Substitutions in a minibinder against a DUF4936 protein

The target is a DUF4936 domain-containing protein from Betaproteobacteria.

Target sequence: MLLNFYIYYRVAPTEAARMRAVVDAVQSALRRDTGIQGRLLRRDDDPSTWMEIYEGVTDPPRFEAALERLLAQHGFDGCLAADARRHTERFTLF

Starting binder sequence: MSREELERKLRRLRRAFKARLEELIREGRLPRIDAAWFLADFSIAAESSDEYEEFLEAFRRSMRRYPGKGPEIEEVFDELVRRS

The two are predicted to dock like this:
């Protein structure tokens, strides 16, 4: 079964450059470790809300564990807006 | 309504809304990225609202960001609101 991950969160304005570097590093490591090239988007009319996209994930538990580990290693939580959370939407591939 | 009642109502509504979006994805009528943004807007509106009517206005306003799919999804949402 293939899953597609759509992940969103709000980024503290003062941390945007740091968060970009964190996500770039995490996505590069994920590509090396899993072969999955992530994407990073933000909304034109709300640039504090970012979305990461990972599609075609064939081993979701392993992918999620790798992602969680990399986020912790790079200090992802420190760049979030106050009281913001990382939200994950999982969609089956059709 | 109480805070707890509001939270339960919004969780129930979100679950129903996501299920409808997933149906549209399976039917090829909604790209996954658009569904994800609608759910993000729902979550943000829910987190920033203290009253049910405040949530409804905030989320409906956010759907107007989507001139192509927004009207269709607003109709789906409005049907769920009528049932709730």
């Amino acid at each position: 079964m293939l899953l597609n991950f759509y992940i969103y969160y709000r980024v503290a304005p003062t941390e945007a450059a740091r968060m970009r570097a964190v996500v770039d590093a995490v996505q590069s490591a994920l590509r090396r470790d899993t072969g999955i090239q992530g994407r990073l988007l933000r909304r034109d009319d709300d640039p504090s809300t970012w979305m990461e996209i990972y599609e075609g994930v064939t081993d979701p538990p392993r992918f999620e564990a790798a992602l969680e580990r990399l986020l912790a290693q790079h200090g992802f939580d420190g760049c979030l807006a106050a009281d913001a959370r990382r939200h994950t939407e999982r969609f089956t591939l059709f | 309504m109480s805070r707890e009642e509001l939270e339960r109502k919004l969780r129930r509504l979100r679950r129903a809304f996501k299920a409808r979006l997933e149906e549209l994805i399976r039917e090829g009528r909604l790209p996954r990225i658009d569904a994800a943004w609608f759910l993000a807007d729902f979550s943000i509106a829910a987190e920033s609202s203290d009253e049910y009517e405040e949530f409804l206005e905030a989320f409906r306003r956010s759907m107007r960001r989507y001139p192509g799919k927004g009207p269709e999804i607003e109709e789906v949402f409005d049907e769920l609101v009528r049932r709730s």

All structures here are computed, and each verdict rests on a predicted interface rather than a measured affinity.

Round 1. Q: Binder W37, in helix 2, rests against target R43, T49 and M51. Consider W37->Y. Does it raise, lower or preserve predicted binding? A: It lowers it. Tyrosine still meets R43 and M51 but loses T49, probably because its smaller ring cannot span the patch that tryptophan covers. The starting design remains the baseline.

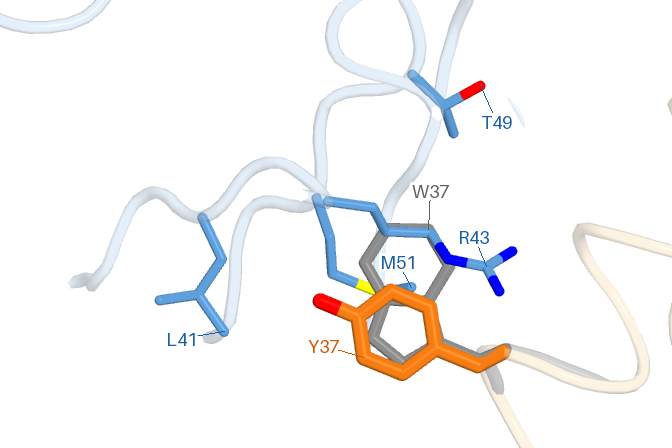
W37->Y beside target R43, T49 and M51, with the old side chain gray, the new one orange and target residues blue. In every panel, a dashed line is a polar contact in that particular model; only those that persist from model to model count as bonds in the text.

Round 2. Q: Binder A36, in helix 2, sits against target Y6 and M51. Is A36->L harmful or helpful? A: Very harmful, the prediction suggests, so A36 stays. Leucine adds target E89 and F91, and later helix 2 residues gain contacts. However, binder R32 loses target N4 and E55, and binder I33 loses target Y6. The extra bulk probably levers that end of the helix off the target's strands.

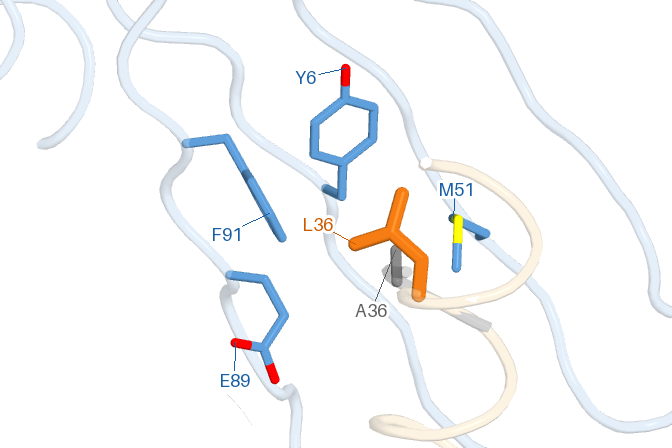
A36->L with target Y6, M51, E89 and F91.

Round 3. Q: Binder I44, in helix 2, only grazes target T49. Would you expect I44->F to destabilise the complex? A: No, the complex is predicted to be much more stable. Phenylalanine lies against target Y8, R10 and T49, and binder R65 adds packing with target D45. A broad, flat ring suits aromatic and arginine neighbours, and likely fills space that isoleucine leaves open. This design becomes the baseline.

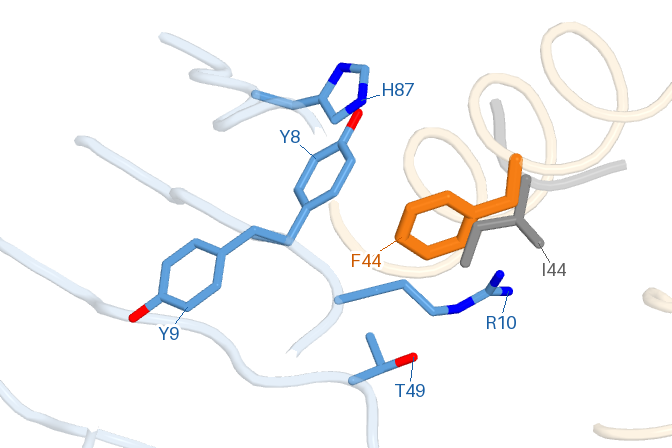
I44->F with target Y8, R10, T49 and H87.

Round 4. Q: Binder F44 now contacts target Y8, R10 and T49. Say whether F44->Y hurts or helps predicted binding. A: Neither. Tyrosine keeps Y8 and R10 while trading T49 for target H87. The shared ring seems to be what matters, with the hydroxyl adding no net benefit. The baseline keeps F44.

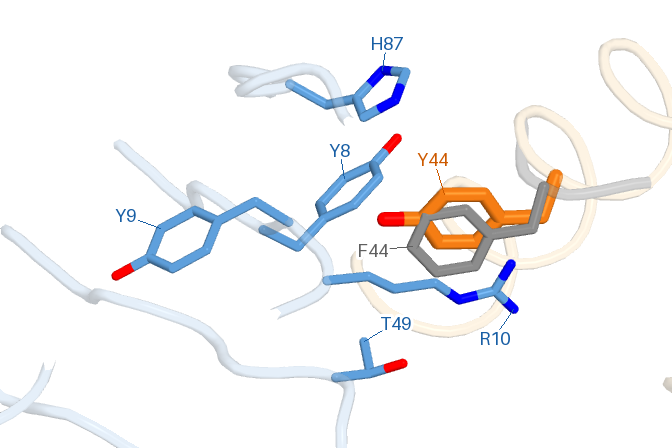
F44->Y with target Y8, R10, T49 and H87.

Round 5. Q: Binder K18, in helix 1, forms a salt bridge with target E89. Does K18->L raise, lower or preserve predicted binding? A: It preserves it. Leucine gives up the bridge and merely brushes target F91, which binder E22 no longer touches. The bridge may be dispensable because binder R14 also pairs with E89. With nothing gained, K18 stays.

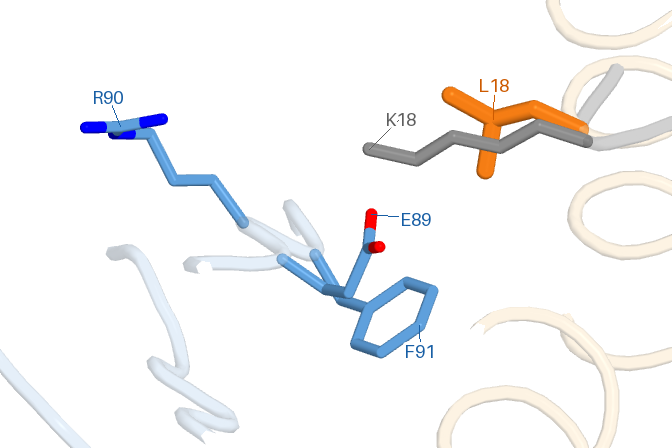
K18->L with target E89, R90 and F91.

Round 6. Q: Binder D41, in helix 2, pairs with the positive charge of target R43. Is D41->E harmful or helpful? A: Neither, by the prediction. The longer glutamate finds no lasting partner. Binder Y66 gains packing against R43, while binder R65 loses its packing there and at target D45. The original salt bridge apparently contributes little, or the rearrangement makes up for it. The baseline is unchanged.

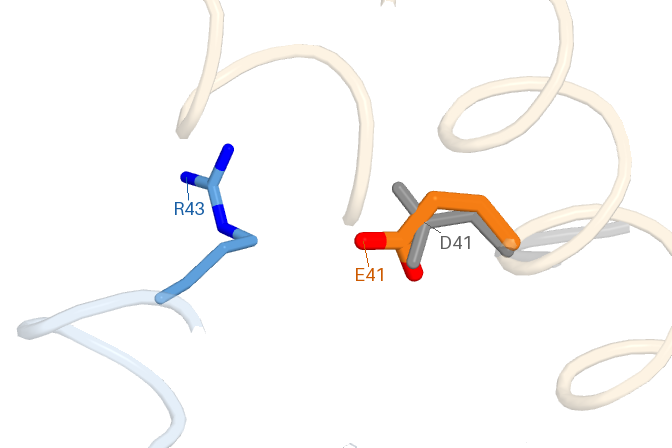
D41->E with target R43.

Round 7. Q: Binder R14, in helix 1, hydrogen-bonds to target Y8 and forms a salt bridge with target E89. Would you expect R14->F to destabilise the complex? A: No, predicted stability stays about the same. Phenylalanine lies against E89 but makes neither polar bond. Such bonds compete with water, which may explain why simple packing can replace them. R14 is retained.

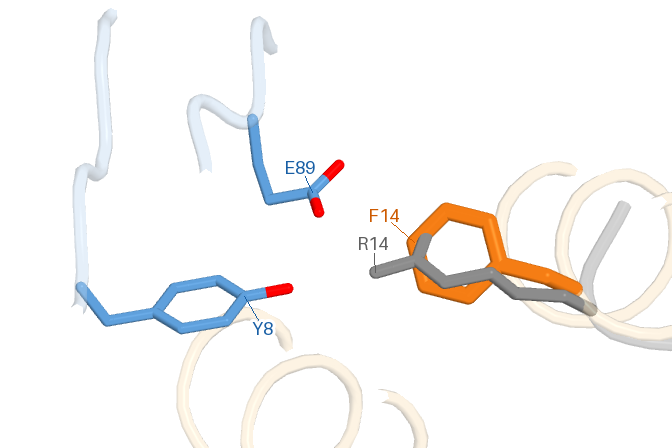
R14->F with target Y8 and E89.

Round 8. Q: Binder A35, in helix 2, touches target F91. Say whether A35->R hurts or helps predicted binding. A: It hurts. Arginine still touches F91, but binder E22 and I25 lose that ring, and binder K18 shifts onto it from target E89. The long side chain probably crowds the space where helices 1 and 2 meet around F91. A35 stays.

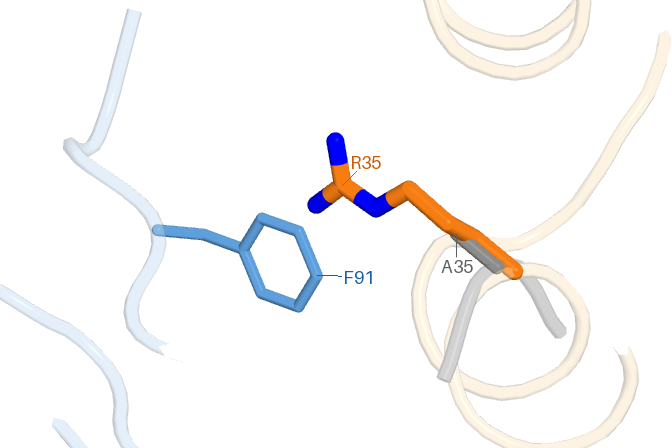
A35->R with target F91.

Round 9. Q: Binder R65, in helix 3, forms a salt bridge with target D45 but also lies against the like-charged target R43. Consider R65->Q. Does it raise, lower or preserve predicted binding? A: It preserves it. Glutamine makes no persistent contact, and binder Y66 loses its hydrogen bond to R43. Relief from repulsion may offset the lost attractions. The baseline keeps R65.

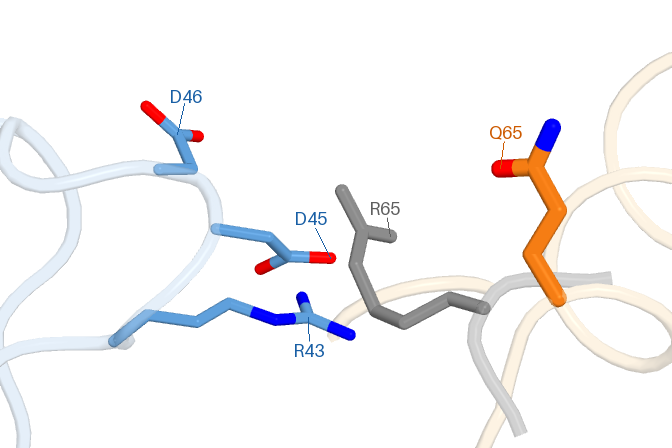
R65->Q with target R43, D45 and D46.

Round 10. Q: Binder R32, early in helix 2, contacts target N4, Y6 and F91 and forms a salt bridge with target E55. Is R32->K harmful or helpful? A: Neither, in the model. Lysine keeps the packing but drops the bridge, suggesting that pairing with E55 adds little. The substitution is not carried forward.

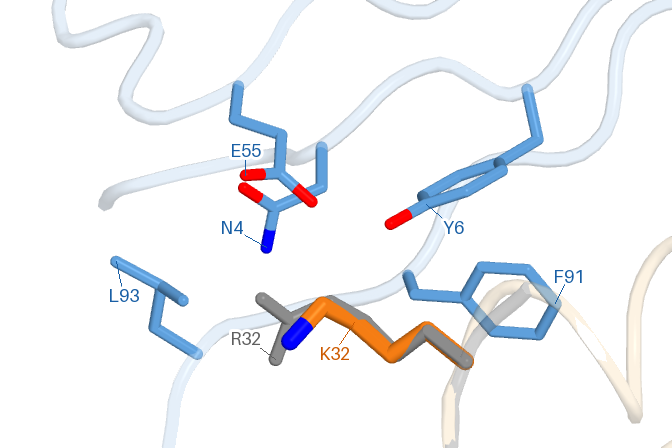
R32->K with target N4, Y6, E55 and F91.

Round 11. Q: Binder F44 lies against target Y8, R10 and T49. Would you expect F44->M to destabilise the complex? A: Yes, it is predicted to be less stable. Methionine only skims those residues, and the backbone of binder L39 loses a hydrogen bond to Y8. A flexible hydrophobic chain seems a poor stand-in for a flat ring. F44 stays.

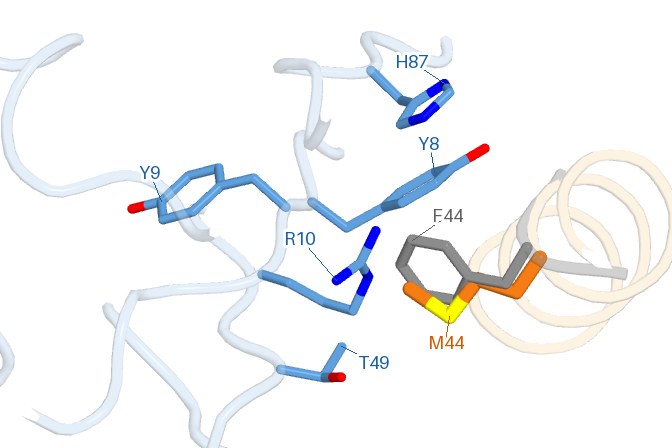
F44->M with target Y8, R10 and T49.

Round 12. Q: Binder F44 still covers target Y8, R10 and T49. Say whether F44->T hurts or helps predicted binding. A: It hurts. Threonine makes only glancing contact with R10. Binder E47 gains a salt bridge to R10, but binder A35 and L39 lose target F91, and binder S43 loses its packing with Y8. Threonine is probably too small to fill the site and steady the helix, so the baseline stands.

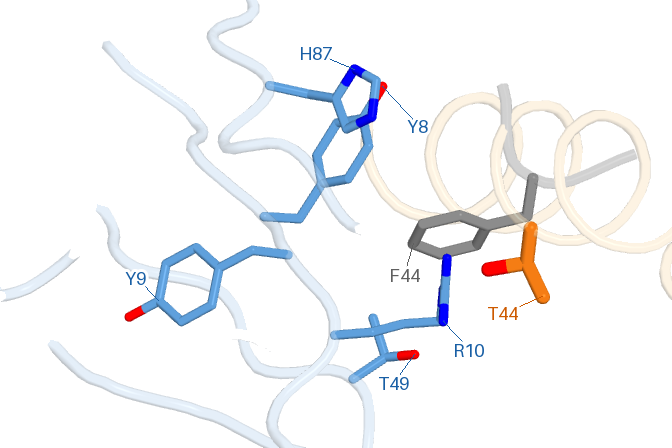
F44->T with target Y8, R10 and T49.

Round 13. Q: Binder R32 reaches target N4, Y6 and F91, and pairs with target E55. Consider R32->Q. Does it raise, lower or preserve predicted binding? A: It raises it. Glutamine hydrogen-bonds to target N4, Y6 and the backbone of T92 while staying against Y6 and F91. The E55 bridge goes, as does binder L39's contact with F91. An amide both donates and accepts hydrogen bonds, which likely suits this spot better than the long, charged arginine or lysine. Q32 joins F44 in the baseline.

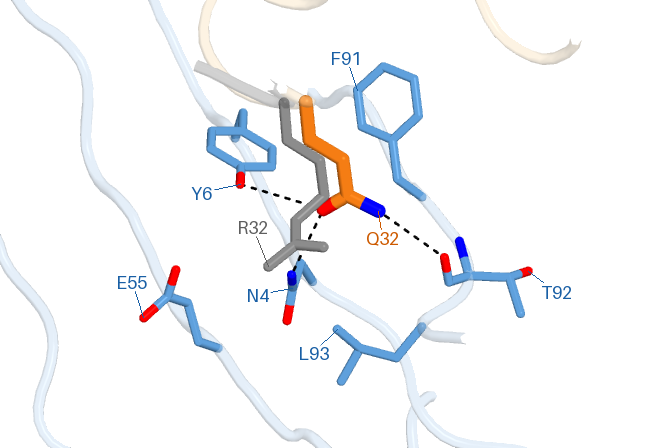
R32->Q with target N4, Y6, E55, F91 and T92.

Round 14. Q: Binder I33, in helix 2, leans on target Y6. Is I33->V harmful or helpful? A: Neither, according to the prediction. Valine keeps the Y6 contact, so isoleucine's extra carbon appears unnecessary. The baseline retains I33.

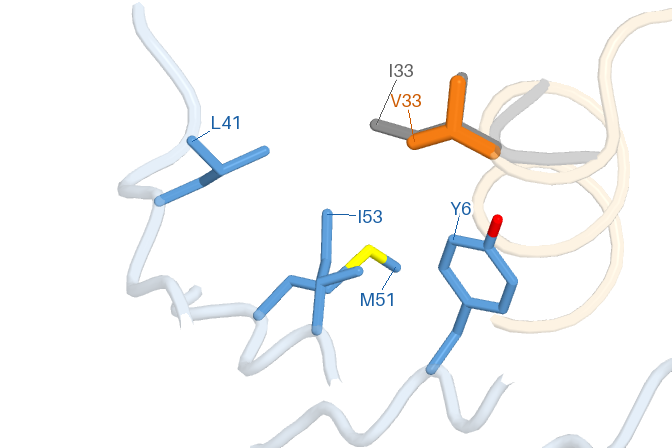
I33->V with target Y6, M51 and I53.

Round 15. Q: Binder S43, in helix 2, touches and hydrogen-bonds to target Y8. Would you expect S43->T to destabilise the complex? A: No, computed stability hardly changes. Threonine keeps both interactions and adds target H87, while binder L39 loses its backbone hydrogen bond to Y8. The shared hydroxyl probably does the same job, and the other changes may cancel. S43 stays.

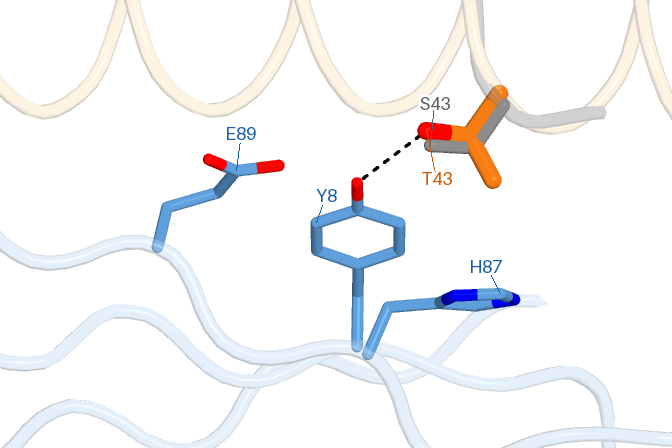
S43->T with target Y8, H87 and E89.

Round 16. Q: Binder V76, in helix 4, has no lasting contact with the target. Say whether V76->I hurts or helps predicted binding. A: Neither. Isoleucine does not reach the target either, and so modest a change away from the interface probably leaves the binding face undisturbed. The baseline is unchanged.

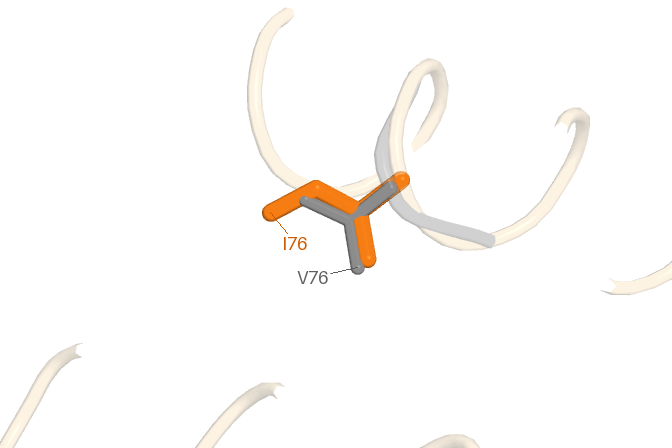
V76->I, with no target residue near enough to be drawn.

Round 17. Q: Binder S48, in helix 2, has no regular partner on the target. Does S48->D raise, lower or preserve predicted binding? A: It preserves it. Aspartate forms a salt bridge with target R10, and binder E47 does too. The contacts alone do not explain the lack of gain, though pairing charges costs them some hydration. S48 is retained.

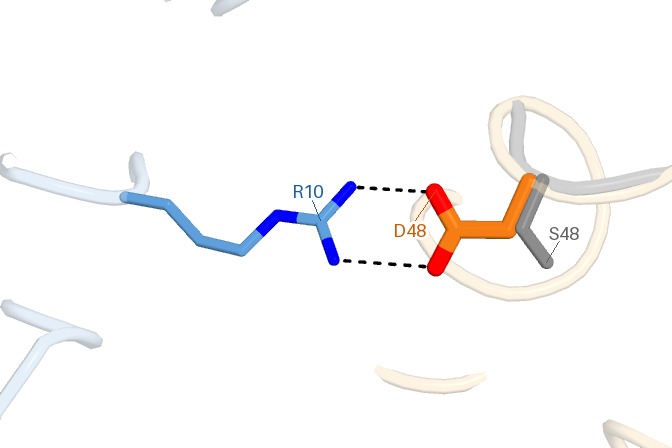
S48->D with target R10.

Round 18. Q: Binder E47, in helix 2, hydrogen-bonds to target H87. Is E47->W harmful or helpful? A: Harmful, the model indicates. Tryptophan leaves H87, hydrogen-bonds to the backbone of target D83 and rests against target R85. These outlying contacts apparently do not make up for losing a glutamate that suits H87. E47 stays.

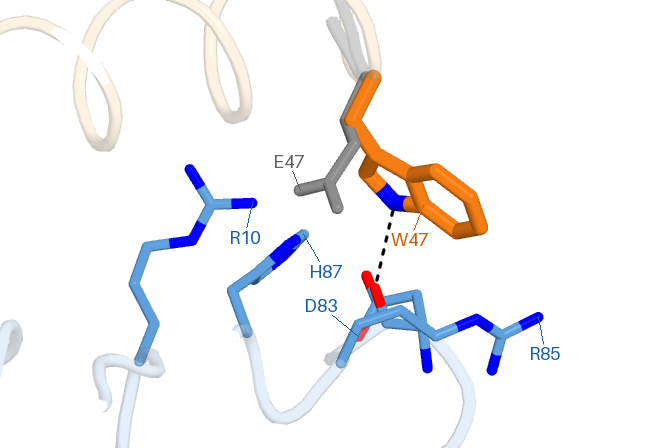
E47->W with target R10, D83, R85 and H87.

The best design overall carries I44->F and R32->Q. It is predicted to bind far better than the starting design, and its interface is modelled with confidence.

Final binder sequence: MSREELERKLRRLRRAFKARLEELIREGRLPQIDAAWFLADFSFAAESSDEYEEFLEAFRRSMRRYPGKGPEIEEVFDELVRRS

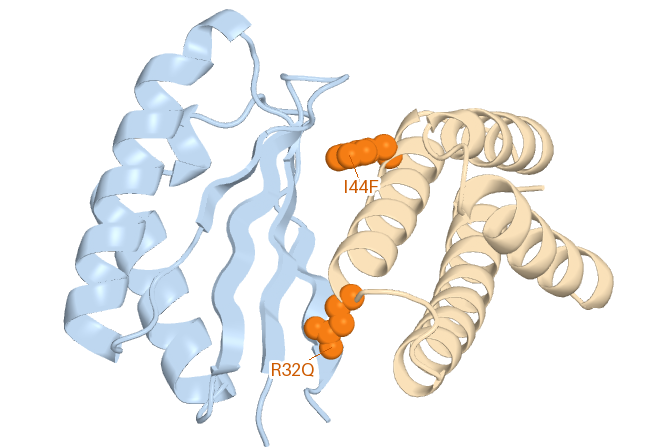
The final complex, with the target pale blue, the binder pale orange and the side chains that differ from the start shown as orange spheres.

The predictions favor a binder whose helix 2 lies closely along the target's strands. Binder position 44 needs an aromatic ring against target Y8 and R10, with phenylalanine and tyrosine about equal. Position 32 does best with glutamine, which hydrogen-bonds to target N4, Y6 and the T92 backbone. Between them, tryptophan at 37 covers target R43, T49 and M51, while the small alanines at 35 and 36 fit against target F91, Y6 and M51. Glutamate at 47 suits target H87. There is more freedom at binder 33, which accepts isoleucine or valine, and at 43, which accepts serine or threonine.

The predictions argue against bulk at binder 35 or 36, a smaller ring at 37, a non-aromatic residue at 44 and tryptophan at 47. Salt bridges appear to count for less: those from binder 14, 18, 41 and 65 can each be given up with little predicted effect, and adding one at 48 brings no clear gain. Close shape fit and well-placed hydrogen bonds are what the models reward on this target.